# Reading the interface of a nanobody and a cathepsin propeptide domain

The target is a cathepsin propeptide inhibitor domain-containing protein from Dryophthorinae, a group of weevils; the sequence may cover just one domain.

Target sequence: MSNLLSVDEEWANFKTKFNKSYESEEESQKRYEIFKENYHKVLEHNKKYEAGEVTSSLAINQFSDQSSDEFSSQACGLKCGLKATGLKSTAPQ

Starting nanobody (VHH): QVQLVESGGGVVQPGRSLRLSCAASGSISGIDLMGWYRQAPGKQRELVASIEVESGSTNYADSVKGRFTISRDNSKNTMYLQMNSLKPEDTAVYYCYARVRLGDIGPFAEVKEYWGQGTQVTVSS

In silico complex, binder last:
Amino acid sequence: MSNLLSVDEEWANFKTKFNKSYESEEESQKRYEIFKENYHKVLEHNKKYEAGEVTSSLAINQFSDQSSDEFSSQACGLKCGLKATGLKSTAPQ
Amino acid sequence: QVQLVESGGGVVQPGRSLRLSCAASGSISGIDLMGWYRQAPGKQRELVASIEVESGSTNYADSVKGRFTISRDNSKNTMYLQMNSLKPEDTAVYYCYARVRLGDIGPFAEVKEYWGQGTQVTVSS
């Protein structure tokens, strides 16, 4: 069965569940692309869970319309001490 | 370490009703979602109904809407599936499901899933 309709259904459910409202169609499309990427990561991880390779599975949360970089920046915005192990992968070393 | 025990399955005639129960025990404080899945012979396991613990919000498969009702008794940590107007197509093993939310990892929720052993529901004349 195709997963394309399932992704769109999950996106609609995500927006309703977490009361998402975006300022423009451009932002909405950006958030959809990020959400789709995160949802595919969930599916890939959960295959490992079913195979017994990991001990827990993943699901969509309220931040699933954010990239990992965006989430880390947002989480660190007021206090950067939380990056003790998180040297940015893009930073010159 | 959540244990789920189903009961209430059986053999019934079309048009009759059954009520399934699922008792949860163990480390149940983290459960954020419970539900019922079913698996007919030769088919993939499918969601029948789910209920969010905090909000009480429910979801149903289209094939059971209007006939099945999921509910939960918070005081007994027990979930129910009232199955009315049963059809031969409802014949399956019904599994209780619980999800424990462990926390968030960036744009993902980390969860642990638990399944009951299943209870047979057979609808035949």

The site includes the target's strand S57–A59, the loops around it and a helix carrying N38, K41 and V42. The binder approaches mainly through CDR3. Numbering is sequential along each chain, not an antibody scheme.

All structures and binding effects here come from prediction, not measurement. Each variant is built on the baseline, the best design so far, and its substitutions carry forward only if it outranks that baseline.

## E52N and A109S

Problem: Binder E52, in CDR2, forms a salt bridge with target K17. Binder A109, in CDR3, rests against target A59, their backbones hydrogen-bonded. Are E52N and A109S together beneficial, detrimental or neutral?

Solution: Detrimental, by prediction. N52 only grazes target K17, S109 keeps the backbone bond without the packing, and binder D104 loses its hydrogen bond to target N61. Either substitution could be responsible.

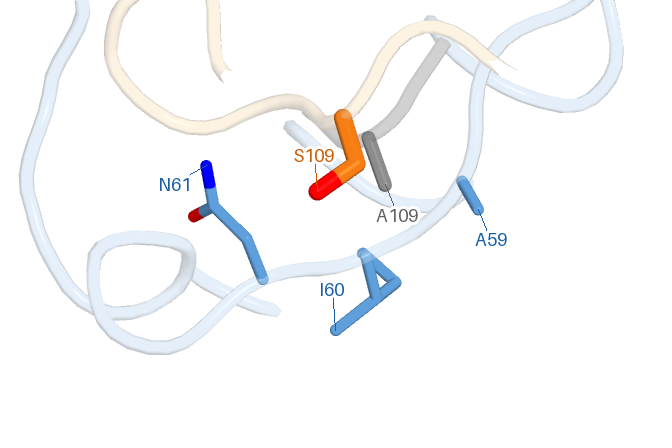
A109S beside target A59, I60 and N61, with the old side chain gray, the new one orange and target residues blue. Throughout, dashed lines are the polar contacts of just the one model drawn; the text counts only contacts that most of the models share.

## R99Y and E113D

Problem: In CDR3, R99 lies near the like charge of target K17, while E113 brushes target Y49 and S57. Are R99Y and E113D a good idea or a bad one?

Solution: A good idea: predicted affinity rises, and this becomes the baseline. The binder shifts, Y99 skims target A59, and D113 makes a backbone hydrogen bond with target Y49. Binder V111 gains contacts along target S57–A59. Relieved repulsion and better seating are plausible causes, though neither substitution is isolated.

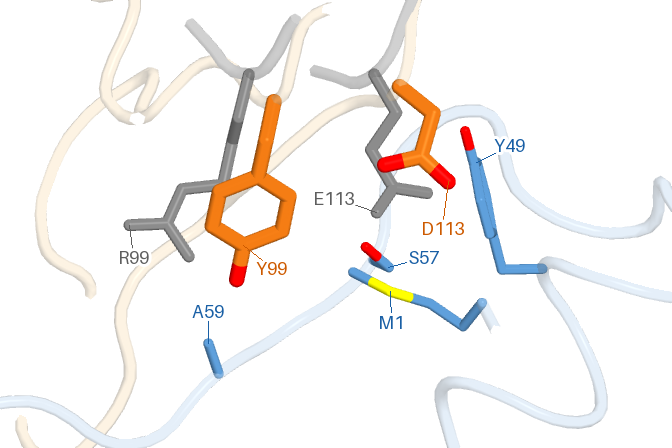
R99Y and E113D with target Y49, S57 and A59.

## F108T and D113M

Problem: Binder F108 nestles among target N38, K41, V42 and L58, and D113 bonds to target Y49. Could F108T with D113M give a tighter hold?

Solution: No, the predicted hold is looser. T108 no longer reaches target N38 or K41, and M113 hardly meets Y49. The binder moves, and its A109 and V111 lose packing along the strand. Threonine probably underfills the ring's space, but the lost bond may also matter.

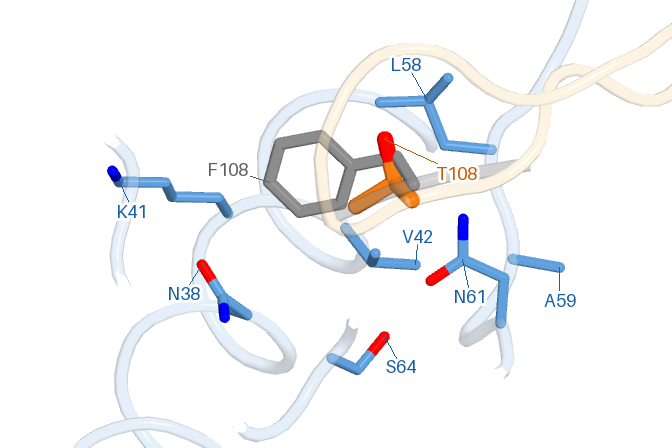
F108T among target N38, K41, V42 and L58.

## D113Q

Problem: Consider D113Q alone, at the position with the backbone hydrogen bond to target Y49. Does it raise, lower or preserve binding?

Solution: It lowers predicted binding. Q113 keeps that bond, leans on target Y49 and adds a hydrogen bond to target S57, but the binder shifts and its V111 leaves target A59. The short, charged aspartate may suit the overall fit better, despite glutamine's extra contacts.

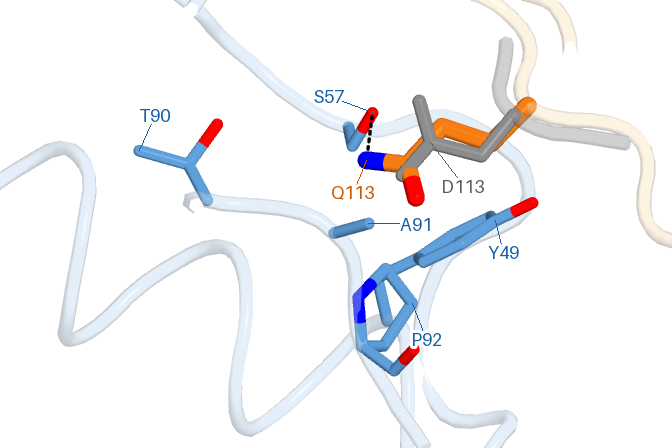
D113Q near target Y49 and S57, with the old binder laid onto the new pose.

## G106W and A109E

Problem: Binder G106 makes a backbone hydrogen bond with target N61, and A109 lies against target A59. Claim: G106W with A109E beats the baseline. Agree or disagree?

Solution: Disagree; predicted binding is about equal. W106 spreads over target F63, Q66, S67, S68 and F71, and binder P107 trades target N38 for F63. The bond from position 106 to N61 goes, as does the packing at 109, so gains may offset losses.

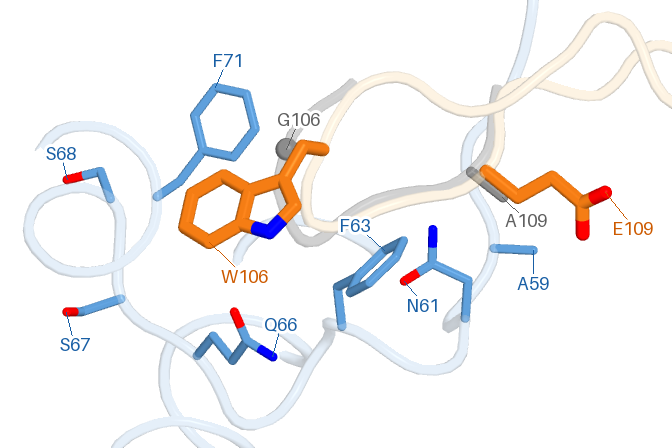
G106W and A109E with target A59, N61, F63 and F71.

## A109L and E110S

Problem: Next to A109 and its partner, target A59, binder E110 presses against and hydrogen-bonds to target S56. Would A109L with E110S help or hurt?

Solution: Neither, really, in the prediction. L109 keeps alanine's contacts, S110 only skirts target S56–L58, and binder V111 loses some of its strand contacts. The surviving backbone pairing may be enough to hold the loop.

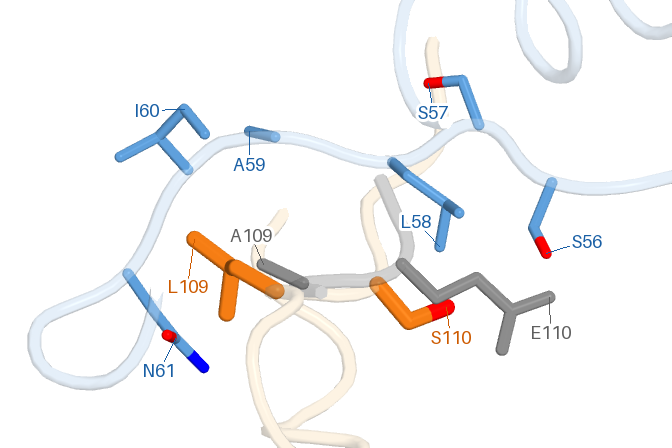
A109L and E110S along target S56–A59.

## G106H and A109G

Problem: G106 bonds to target N61, and A109 sits against target A59. Choose a label for G106H with A109G: beneficial, detrimental or neutral.

Solution: Neutral, as modelled. In a shifted pose, H106 gives up target N61, meets F63, S68 and F71, and hydrogen-bonds to Q66. G109 retains only the backbone bond. As with tryptophan, the new ring's contacts may merely compensate for those lost.

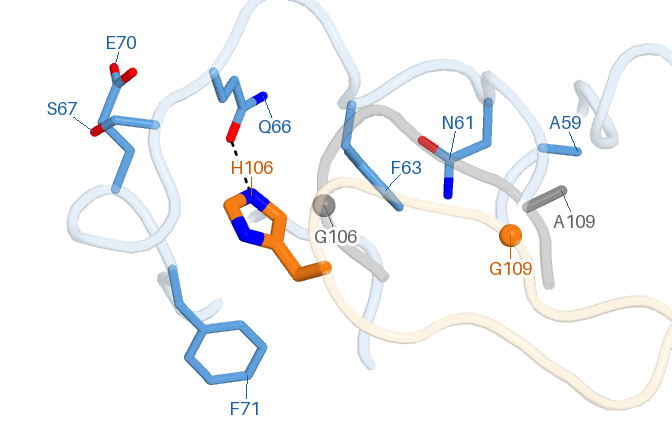
G106H and A109G near target A59, F63, Q66 and F71, with the old binder laid onto the new pose.

## G106P and E110G

Problem: G106 and E110 hydrogen-bond to target N61 and S56, respectively. G106P with E110G: good idea or bad?

Solution: Bad; predicted binding drops sharply, and no reliable placement of the binder emerges. Proline restricts the backbone and cannot donate a backbone hydrogen bond, while glycine adds flexibility. Either might unsettle CDR3, but there are no trustworthy contacts to check.

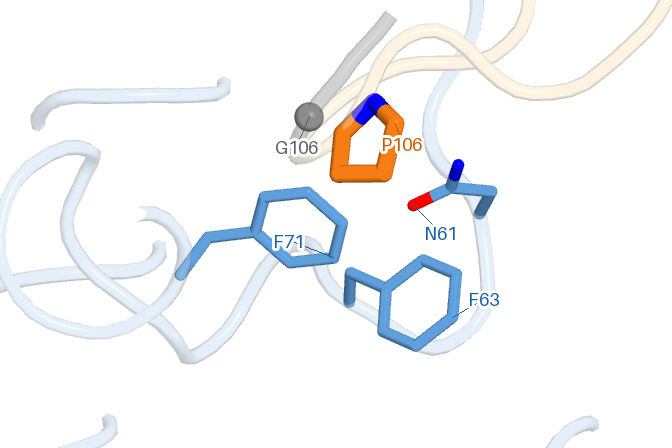
G106P with target N61, F63 and F71.

## F108Y

Problem: Binder F108 fills the space among target N38, K41, V42 and L58. Could F108Y tighten the hold?

Solution: No, the predicted hold stays similar. Y108 retains the packing and adds a hydrogen bond to target N38. The ring probably does most of the work, while the hydroxyl may simply exchange water for a protein partner.

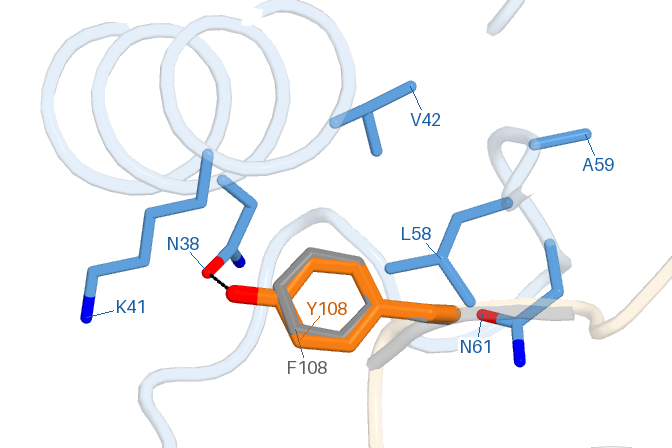
F108Y among target N38, K41, V42 and L58.

## Y97P

Problem: Binder Y97, at the base of CDR3, has no persistent target contact. Does Y97P raise, lower or preserve binding?

Solution: It preserves predicted binding. P97 also makes no lasting contact, yet the binder moves: its D113 engages target Y49 more fully while its V111 loses packing along S57–A59. These indirect effects may cancel.

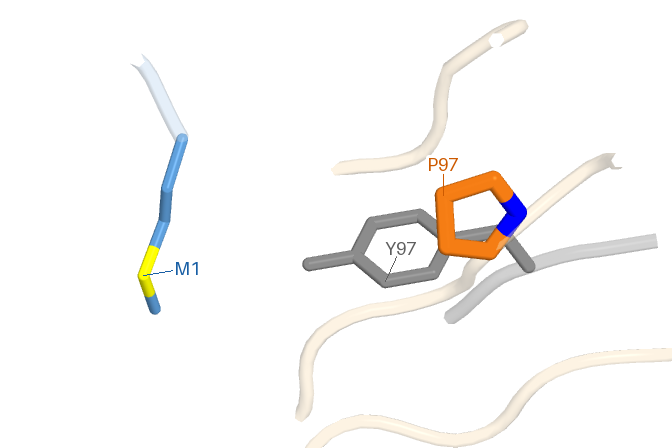
Y97P with target M1.

## G106Y and F108N

Problem: G106 bonds to target N61, and F108 lies between the target's helix and strand. Claim: G106Y with F108N improves on the baseline. Agree or disagree?

Solution: Disagree; predicted binding is far worse, with no dependable bound arrangement. Other rings were tolerated at 106, so replacing the large hydrophobic F108 with small, polar asparagine is the likelier cause, though this pair cannot establish that.

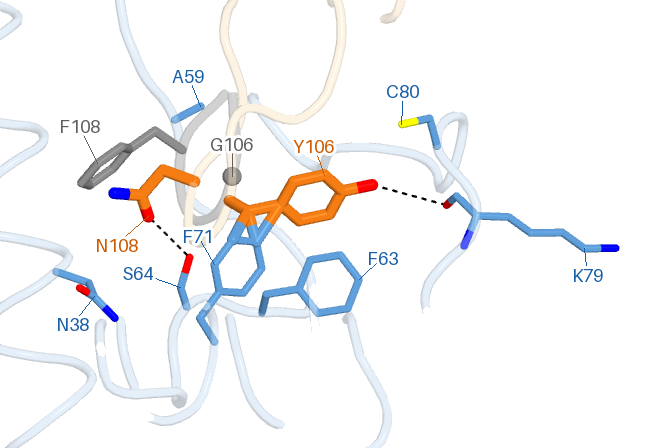
G106Y and F108N with target N38, A59, F63 and F71.

## Y99W

Problem: Binder Y99 makes only glancing contact with target A59. Would Y99W help or hurt?

Solution: Neither, by prediction. The larger W99 settles against target A59, but binder V111 loses its own contact there. One residue seems simply to take over from another.

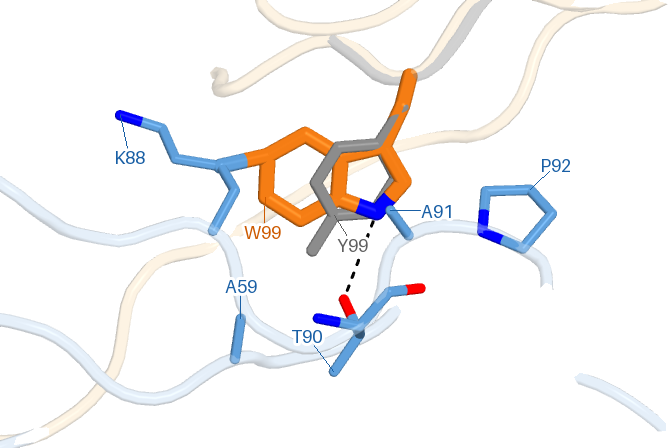
Y99W near target A59, K88 and P92, with the old binder laid onto the new pose.

## I28T and R101Y

Problem: Neither I28 in CDR1 nor R101 in CDR3 contacts the target consistently. Are I28T and R101Y together beneficial, detrimental or neutral?

Solution: They are predicted to be beneficial, and both join the baseline. T28 stays uninvolved, Y101 lies against target K83, and binder V111 loses contact with target L58. An uncharged ring plausibly suits lysine's hydrocarbon stem better than a positive arginine does, but I28T may contribute too.

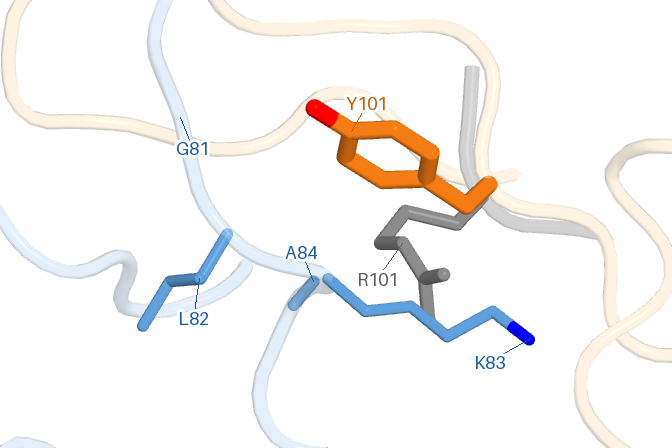
R101Y beside target G81–A84, with the old binder laid onto the new pose.

## F108W

Problem: F108 still touches target N38, K41, V42 and L58. Is F108W a good idea or a bad one?

Solution: Neither, really; predicted binding holds steady. W108 keeps those neighbours and hydrogen-bonds to the backbone of target N38. As with tyrosine, an aromatic ring appears sufficient, and the polar extra brings no clear gain.

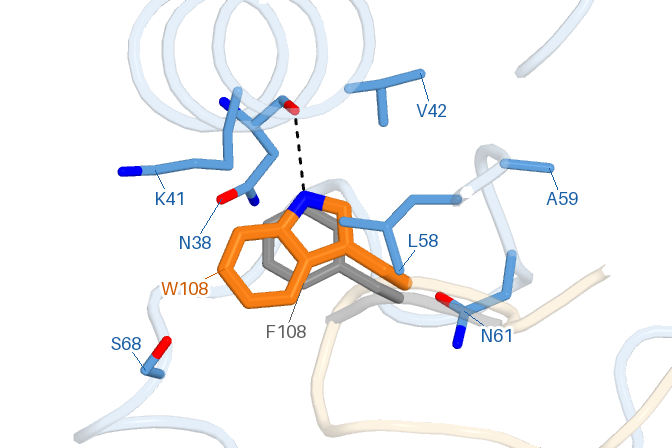
F108W among target N38, K41, V42 and L58.

## Y99R and F108L

Problem: Binder Y99 now grazes target A59 and L87, while F108 bridges the target's helix and strand. Could Y99R with F108L give a tighter hold?

Solution: No, a looser one is predicted. R99 finds no stable partner, and L108 keeps target N38 and V42 but loses K41 and L58. Leucine may be too small to span the site, although the restored positive charge at 99 could share the blame.

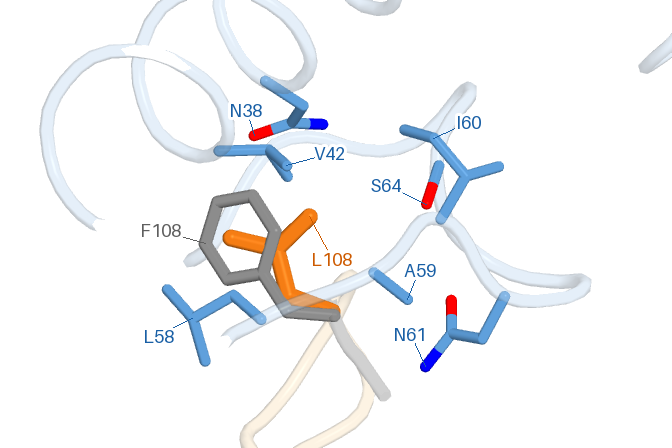
F108L with target N38, V42 and L58.

## A109V

Problem: Consider A109V alone, where the binder pairs backbones with target A59 and rests against it. Does it raise, lower or preserve binding?

Solution: It lowers predicted binding. V109 keeps both interactions, so the contacts do not explain the drop. Leucine was tolerated alongside E110S, which hints that branching next to the backbone matters more than size.

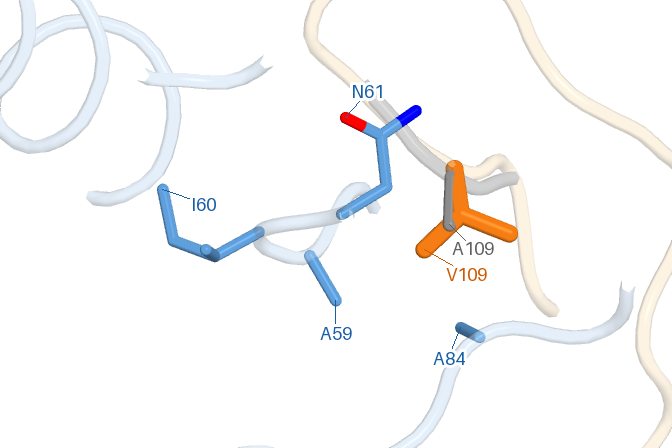
A109V beside target A59, I60 and N61.

## I31P

Problem: Binder I31, in CDR1, lightly touches target K83. Claim: the I31P variant is the better binder. Agree or disagree?

Solution: Disagree; it is predicted to bind worse. P31 has no regular target contact. So small a loss explains little, and proline may instead be distorting CDR1.

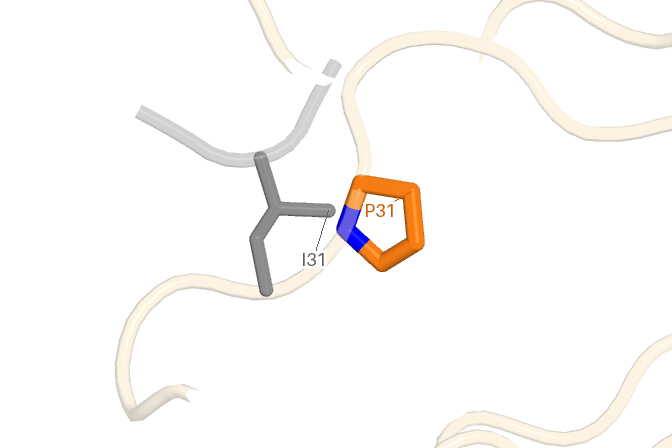
I31P, with no target residue close enough to draw.

## V111Y

Problem: Binder V111 lies against target S57 and pairs with its backbone. Would V111Y help or hurt?

Solution: It is predicted to help, and it is carried forward. Y111 preserves the hydrogen bonds to target S57 while its side chain moves onto A59. The longer, flat ring probably covers the strand better without disturbing the pairing.

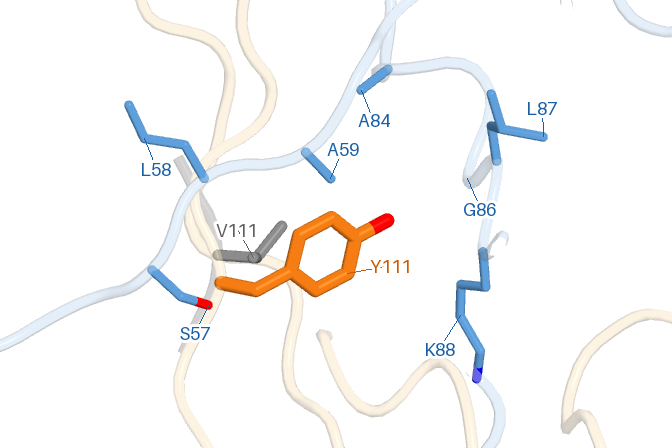
V111Y with target S57, L58, A59 and K88.

## What the target wants

The best design overall carries I28T, R99Y, R101Y, V111Y and E113D. Its predicted binding is far better than the starting nanobody's, though confidence in the modelled interface is moderate.

Final sequence: QVQLVESGGGVVQPGRSLRLSCAASGSTSGIDLMGWYRQAPGKQRELVASIEVESGSTNYADSVKGRFTISRDNSKNTMYLQMNSLKPEDTAVYYCYAYVYLGDIGPFAEYKDYWGQGTQVTVSS

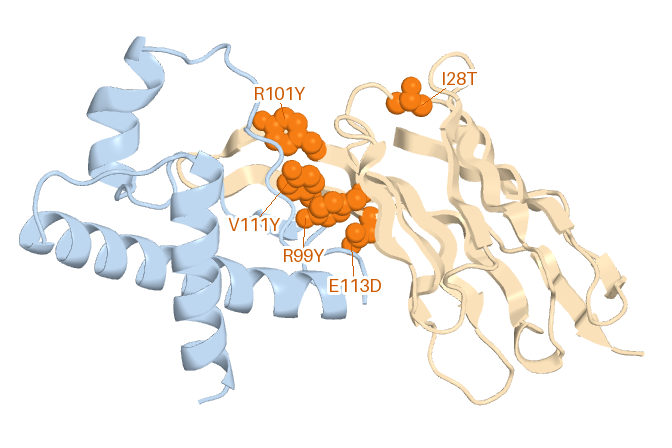
The final complex, with the target pale blue, the binder pale orange and side chains that differ from the start as orange spheres.

The predictions favor a CDR3 that runs along the target's strand, with the backbones of binder 109 and 111 paired to target A59 and S57. Binder D104, G106 and P107 bond to target N61 and S64 on one side, and E110 holds target S56 on the other.

Position 108 appears to need an aromatic ring among target N38, K41, V42 and L58; phenylalanine, tyrosine and tryptophan do about equally well. Tyrosine is favored over valine at 111, alanine over valine at 109, and aspartate over glutamine at 113, beside target Y49.

Uncharged aromatics look preferable to arginine at 99 and 101, although those gains come from paired substitutions. In the final model, binder Y99 meets target K88, and binder Y37 and Y97 meet target P92, while the contact of Y101 with target K83 is no longer evident.

The predictions argue against smaller, nonaromatic residues at 108, proline at 31, and proline at 106 combined with glycine at 110. They also discourage adding contacts for their own sake: new hydrogen bonds or bulk often bring no computed gain, especially when an existing contact is given up in return.